Biochemist: The target is a Dps family protein from unclassified Fulvivirgaceae, possibly one domain of it: MSNVNMIGIEIQEAERIAEELNGLLSDLQIFYQNLRGFHWNIQGQGFFDLHQKFEELYNEAAVNIDDVAERILALDAVPFHSFENYLSNSGIQSTTNVHDAETAVMTVVNNLQKLIIKEKEVLSLANEADDEGSATLVSDMIKVHEKTSWMFRAWLK

The starting nanobody is: QVQLVESGGGLVQAGGSLRLSCAASGFTGDILYMGWYRQAPGKEREFVAAINWEDGDTYYADSVKGRFTISRDNAKNTVYLQMNSLKPEDTAVYYCAVLAPSPRNSNILELYWGQGTQVTVSS

Predicted structure:
């Protein structure tokens, strides 16, 4: 009996990594929609800058969503693909009726913290399994999200 | 049921001080931020200050930096606003605000509002 999949990853470890990636996928989907809501609903001071910045972020999130979903497929698992699955499996909460810049930015910082924590959990599992493909994917996301967090925290100062 | 109980408003002379407090109850999830907004007659409600409930990081509108200090008591779910060097332009209704998961649907963050407390600064 072979204990490795077609890309050389131990089958039980690949299943664990795919499960955690589905959690990250769910987090990214809720983050994506929160950013779109902020982009649509932002009012007041800083409107033009934040309107554009939230759009840049949700376009980036859309790329990350596709990359994570396709990595799950590469591990021979099924990515979550319904809104019900995303809502049930995300540690990031939907945000509604936020129009002021400060609340929106504070929420983005909170969402990024949760994303970074989940990405680091995936990284740890991927490293234990010698899953370089998953490790590289989330390492790249971690660097970008940490920089984005610093920039938004600087905006709040 | 969600409740925000504000206190500490009143009439004070310019240069004086007031301390506002707001006690939150009825939330079933972790509060993310508590803070204060204000609305002067004929103006939009504006952000004053907020505090991250877990780590204690604070945020202030430029108009109040150096004069107002926000603080918290996590055990009592209470936020305080120490307002020093008050000016007539600080006259407003001050609203406590809480960003927290909805008690009816924990997947949704909402901004909850108190009823407001009047602060009047006379020259």
């Amino acid at each position: 009996m072979s204990n490795v999949n077609m890309i050389g990853i131990e089958i039980q470890e690949a299943e664990r990594i795919a499960e955690e990636l589905n959690g990250l996928l769910s987090d990214l989907q809720i983050f994506y929609q929160n950013l779109r809501g902020f982009h649509w609903n932002i009012q007041g001071q800083g409107f033009f800058d934040l309107h554009q910045k939230f759009e840049e972020l949700y376009n980036e999130a859309a790329v990350n969503i596709d990359d994570v979903a396709e990595r799950i497929l590469a591990l021979d698992a099924v990515p979550f693909h319904s809104f019900e699955n995303y809502l049930s499996n995300s540690g990031i909460q939907s945000t509604t009726n936020v129009h002021d810049a400060e609340t929106a930015v504070m929420t983005v910082v909170n969402n990024l913290q949760k994303l970074i924590i989940k990405e680091k959990e995936v990284l740890s599992l991927a490293n234990e399994a010698d899953d370089e493909g998953s490790a590289t994917l989330v390492s790249d996301m971690i660097k970008v999200h940490e920089k984005t967090s610093w920039m938004f925290r600087a905006w709040l100062k | 049921q969600v409740q925000l109980v504000e206190s500490g408003g009143g009439l004070v002379q310019a240069g004086g001080s007031l301390r506002l407090s707001c006690a939150a109850s009825g939330f079933t999830g972790d509060i993310l931020y508590m803070g204060w907004y204000r609305q002067a007659p004929g103006k939009e409600r504006e952000f004053v200050a907020a505090i991250n409930w877990e780590d204690g990081d604070t945020y202030y509108a430029d108009s109040v930096k150096g004069r107002f200090t926000i603080s918290r008591d996590n055990a009592k779910n209470t936020v305080y606003l120490q307002m020093n060097s008050l000016k007539p332009e600080d006259t407003a209704v001050y609203y406590c605000a809480v960003l927290a998961p909805s008690p009816r649907n924990s997947n949704i963050l909402e901004l909850y509002w108190g009823q407001g407390t009047q602060v009047t600064v006379s020259s």

Structural biologist: All structures and effects on binding here are computed, not measured.

Biochemist: Numbering sequentially along each chain, the first step is I108L in the binder's CDR3. What's its predicted effect on binding?

Structural biologist: Positive, so it becomes the baseline. Ile108 rests only against target Thr96, while leucine covers Ser94, Thr95 and Thr96. Branching farther from the backbone probably lets it lie along that strand. Binder Tyr59 loses contact with target Met106, and binder Leu109 with target Gln93.

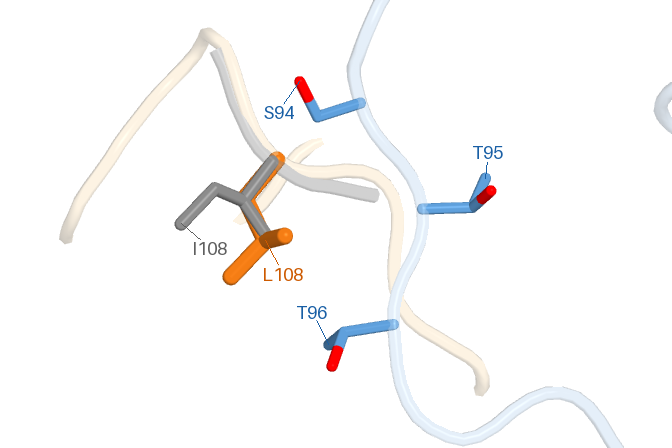
I108L beside target Ser94, Thr95 and Thr96, with the old side chain gray, the new one orange and the target blue. The close-ups each come from a single predicted structure, whose polar contacts are dashed; the description keeps to bonds found in a majority of the models.

Biochemist: Will L109I, next door, let the binder engage the target more strongly?

Structural biologist: No, less strongly by prediction, so leucine stays. Leu109 touches target Thr95 and makes a backbone hydrogen bond with Ser94. Isoleucine keeps both and adds contacts, including a backbone bond with Thr96. But binder Asp57 loses its salt bridge to target Lys157, and binder Leu32 and Leu108 lose packing, which may outweigh the gains.

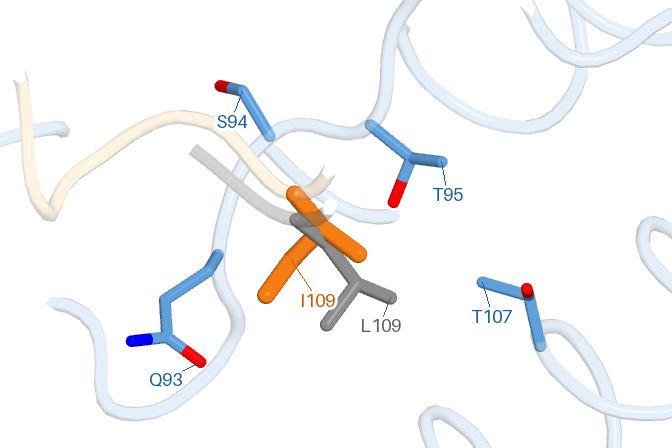
L109I with target Gln93, Ser94, Thr95 and Thr107.

Biochemist: Any binding penalty from Y33I in CDR1?

Structural biologist: Yes, a large predicted penalty, and the edit is dropped. Tyr33 leans on target Met106 in a helix. With isoleucine, this design has no reliably modelled pose, so there are no new contacts to interpret.

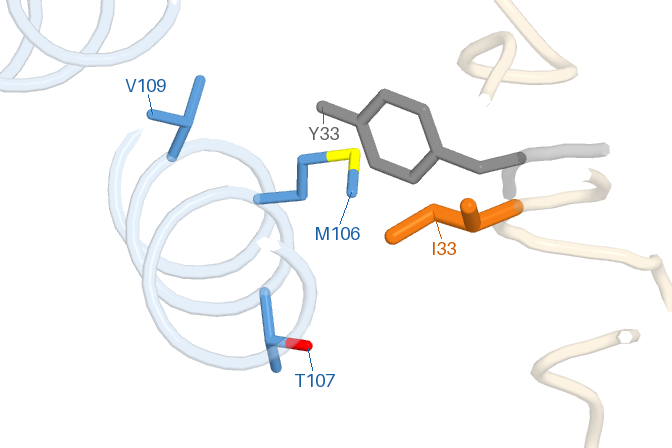
Y33I with target Met106, Thr107 and Val109.

Biochemist: How does L108H affect predicted binding?

Structural biologist: Very negatively, so we keep Leu108. Leucine spans target Ser94 to Thr96, whereas the histidine variant can't be placed with confidence. A flat, polar ring may be a poor substitute for an aliphatic chain there.

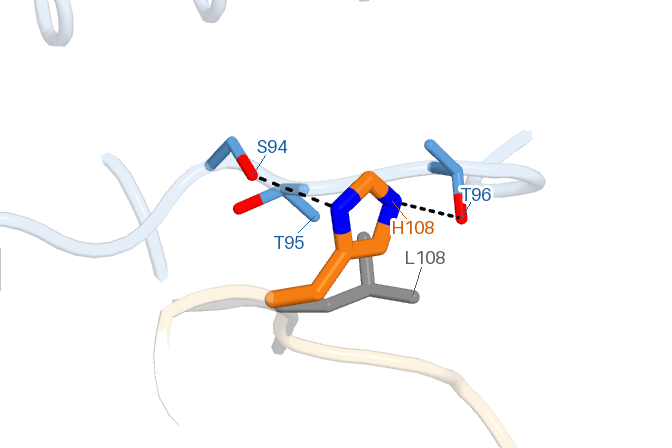
L108H with target Ser94, Thr95 and Thr96.

Biochemist: Does L32S in CDR1 give a stronger grip?

Structural biologist: Yes, stronger in the model, and it joins the baseline. Leu32 merely sits against target Asn110, while serine hydrogen-bonds to it. A hydroxyl plausibly suits that amide better than a hydrocarbon does, even though binder Leu99 loses contact with target Thr103, and binder Leu108 with Thr96.

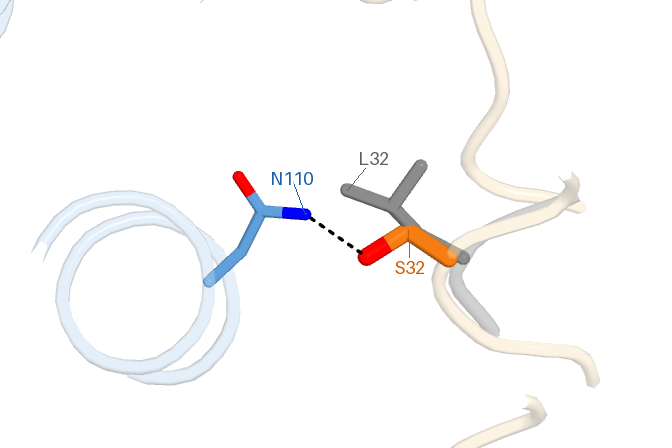
L32S beside target Asn110.

Biochemist: Is there a cost to S32N?

Structural biologist: Yes, a heavy one is predicted, so serine stays. The hydrogen bond to target Asn110 gives way to a glancing contact, perhaps because the longer side chain misplaces its polar end. Binder Asp57 and Tyr59 also let go of target Lys157.

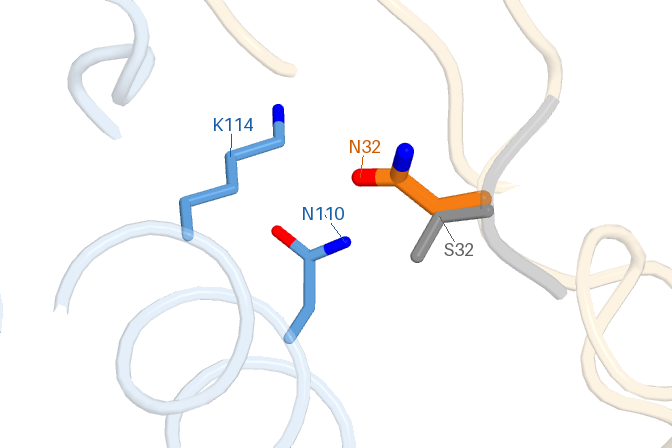
S32N with target Asn110 and Lys114.

Biochemist: And the effect of S32T?

Structural biologist: Strongly negative in the prediction, and it isn't kept. Threonine has a hydroxyl too, yet it touches target Asn110 without bonding to it; its extra methyl may spoil the geometry. As with asparagine, binder Tyr59 loses target Lys157, and binder Leu109 loses Thr95.

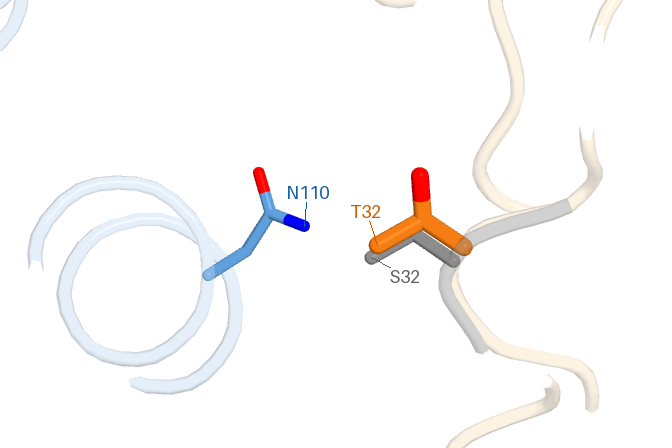
S32T beside target Asn110.

Biochemist: Will S106R in CDR3 make the binder hold more tightly?

Structural biologist: No, the predicted hold is about the same, so the baseline stands. Serine and arginine both only graze target Gln93, and the added charge finds no partner.

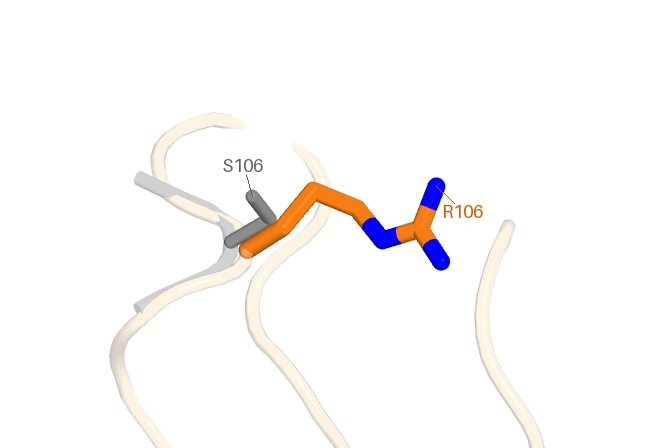
S106R, with no target residue close enough to be drawn.

Biochemist: Any penalty from N107M?

Structural biologist: None predicted, and no bonus either, so Asn107 stays. Both residues bond to target Ser94 backbone to backbone, which needs no particular side chain. Methionine also reaches target Leu87, to no evident benefit.

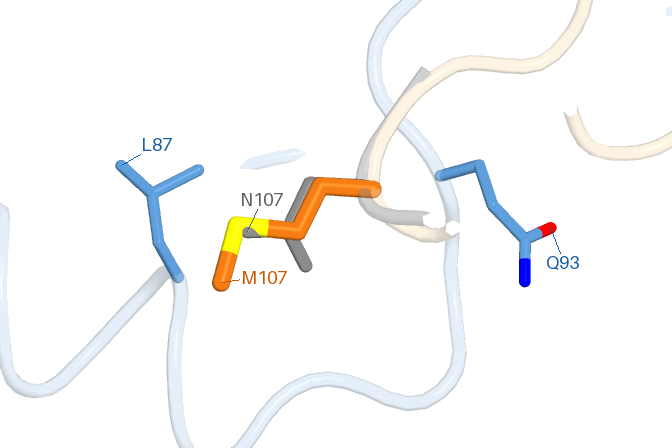
N107M with target Leu87 and Gln93.

Biochemist: The next step pairs S106E with L111M in CDR3. What's their effect?

Structural biologist: Positive, as computed, and both enter the baseline. Binder Glu106 just brushes target Gln93, as serine does, and binder Met111 takes over leucine's packing against target Thr103. The contacts don't explain the gain, and neither edit can be credited alone.

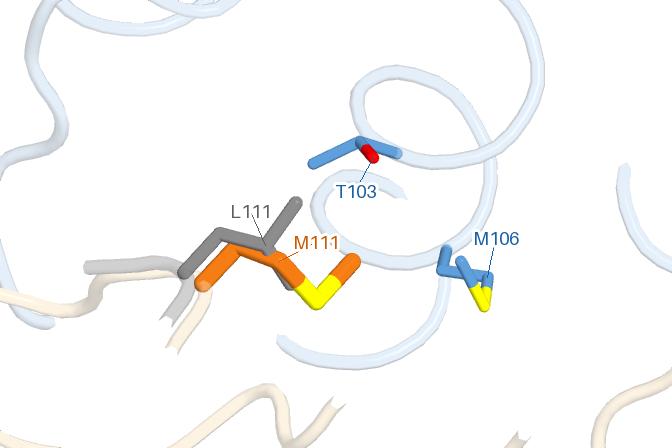
L111M with target Thr103 and Met106.

Biochemist: Will E110D in CDR3 strengthen the interaction?

Structural biologist: No, it's predicted to be far weaker, so glutamate stays. Binder Glu110 hardly meets target Thr96, yet shortening it by one carbon leaves no trustworthy pose. So faint a contact can't account for that.

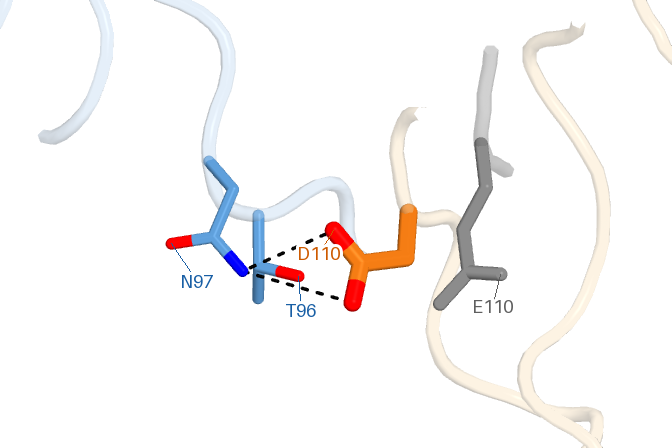
E110D with target Thr96 and Asn97.

Biochemist: Any penalty from Y33I on the present baseline?

Structural biologist: None; it's a predicted bonus, and we carry it forward. Tyrosine touches target Met106, while isoleucine nestles against both Met106 and Thr103, and the pose shifts. In the binder's CDR2, Asn52 now hydrogen-bonds to target Asn110, and Glu54 forms a salt bridge with target Lys114. Binder Ser32 gives up its bond to Asn110, and binder Tyr59 and Lys65 release target Lys157. This edit fared badly before L32S, S106E and L111M, so its value seems to depend on that background, though we can't say on which part.

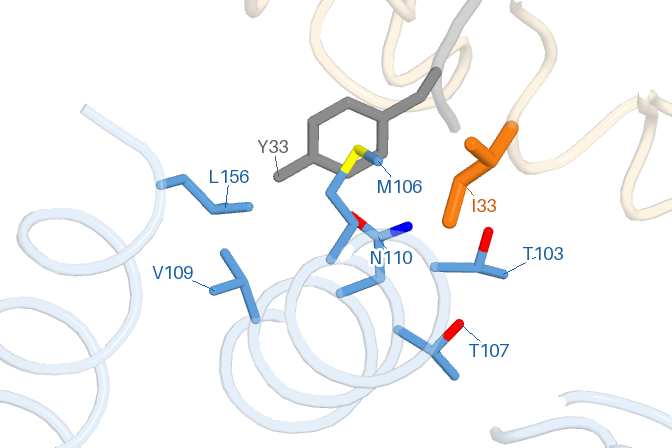
Y33I with target Thr103, Met106, Thr107, Val109, Asn110 and Leu156.

Biochemist: What does I33L do to binding?

Structural biologist: The predicted effect is sharply negative, so Ile33 stays. Leucine meets the same target residues, Thr103 and Met106, but binder Leu99 loses its contact with Thr103. Side-chain shape may matter in this pose, though the contacts explain little of so large a drop.

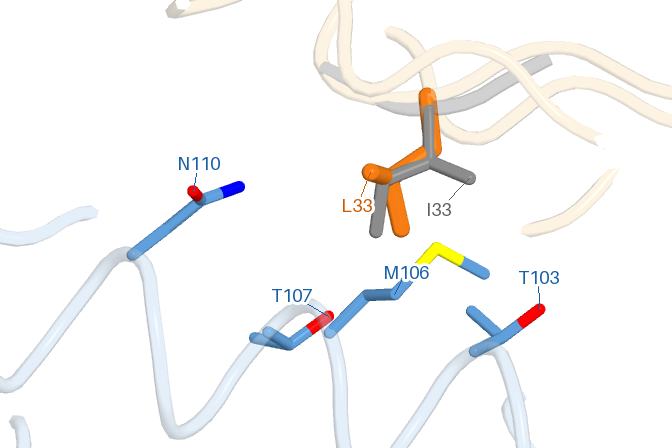
I33L with target Thr103, Met106, Thr107 and Asn110.

Biochemist: Will E110R let the binder engage more strongly?

Structural biologist: No, about as strongly in the model, and the baseline is unchanged. Binder Glu110 now lies against target Thr96; arginine does too, and adds Asn97. Reversing the charge seems to matter little.

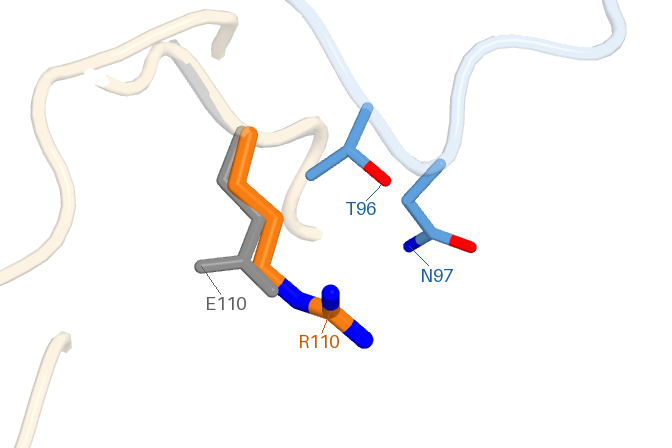
E110R with target Thr96 and Asn97.

Biochemist: Does E110T carry a penalty?

Structural biologist: None is expected, nor any bonus, so Glu110 remains. Threonine keeps the contact with target Thr96, suggesting that neither charge nor length is needed in this pose. Aspartate's poor showing, on an earlier baseline, remains unexplained.

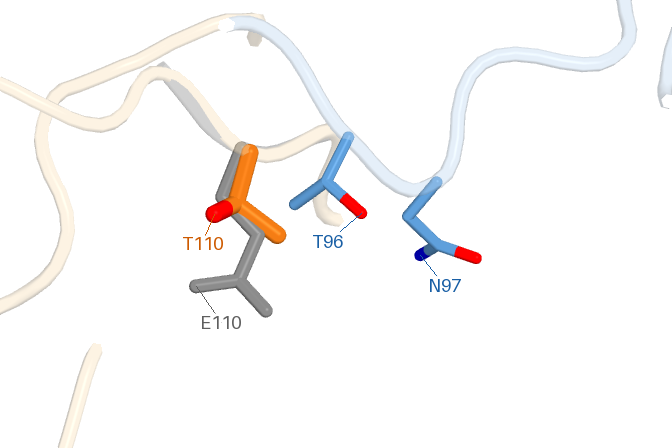
E110T with target Thr96 and Asn97.

Biochemist: Which design comes out best overall?

Structural biologist: The one carrying L32S, Y33I, S106E, I108L and L111M. It has a confidently modelled interface and is predicted to bind far better than the start: QVQLVESGGGLVQAGGSLRLSCAASGFTGDISIMGWYRQAPGKEREFVAAINWEDGDTYYADSVKGRFTISRDNAKNTVYLQMNSLKPEDTAVYYCAVLAPSPRNENLLEMYWGQGTQVTVSS

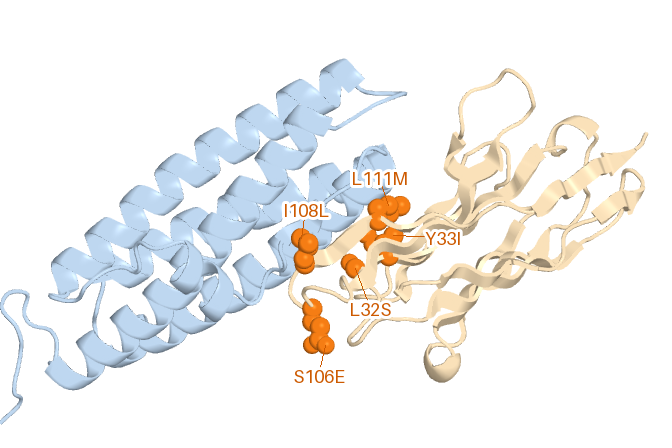
The whole final complex, with the target pale blue, the binder pale orange and side chains that differ from the start as orange spheres.

Biochemist: So what does this target want from a binder?

Structural biologist: The predictions favor pairing CDR3 with the target's strand at Ser94 to Thr96, through the backbones of binder Asn107, Leu109 and Met111, with leucine side chains at 108 and 109. Binder positions 106, 107 and 110 tolerate some quite different side chains.

On the neighboring helix, they favor nonpolar packing: binder Ile33, Ala50 and Tyr59 around target Met106, and binder Ile33, Leu99 and Met111 against target Thr103. Polar groups border that patch, with binder Tyr37 bonding to target Asp100 and Thr103, binder Asn52 and Glu54 to target Asn110, and Glu54 pairing with target Lys114. Of these residues, only positions 33 and 111 are varied, so the others' importance is inferred from the structure.

Serine is the preferred residue at binder position 32, and isoleucine at 33 is favored only with the other retained edits in place. The predictions argue against asparagine or threonine at 32, leucine at 33, histidine at 108, isoleucine at 109 and aspartate at 110, each judged on the baseline of its own step.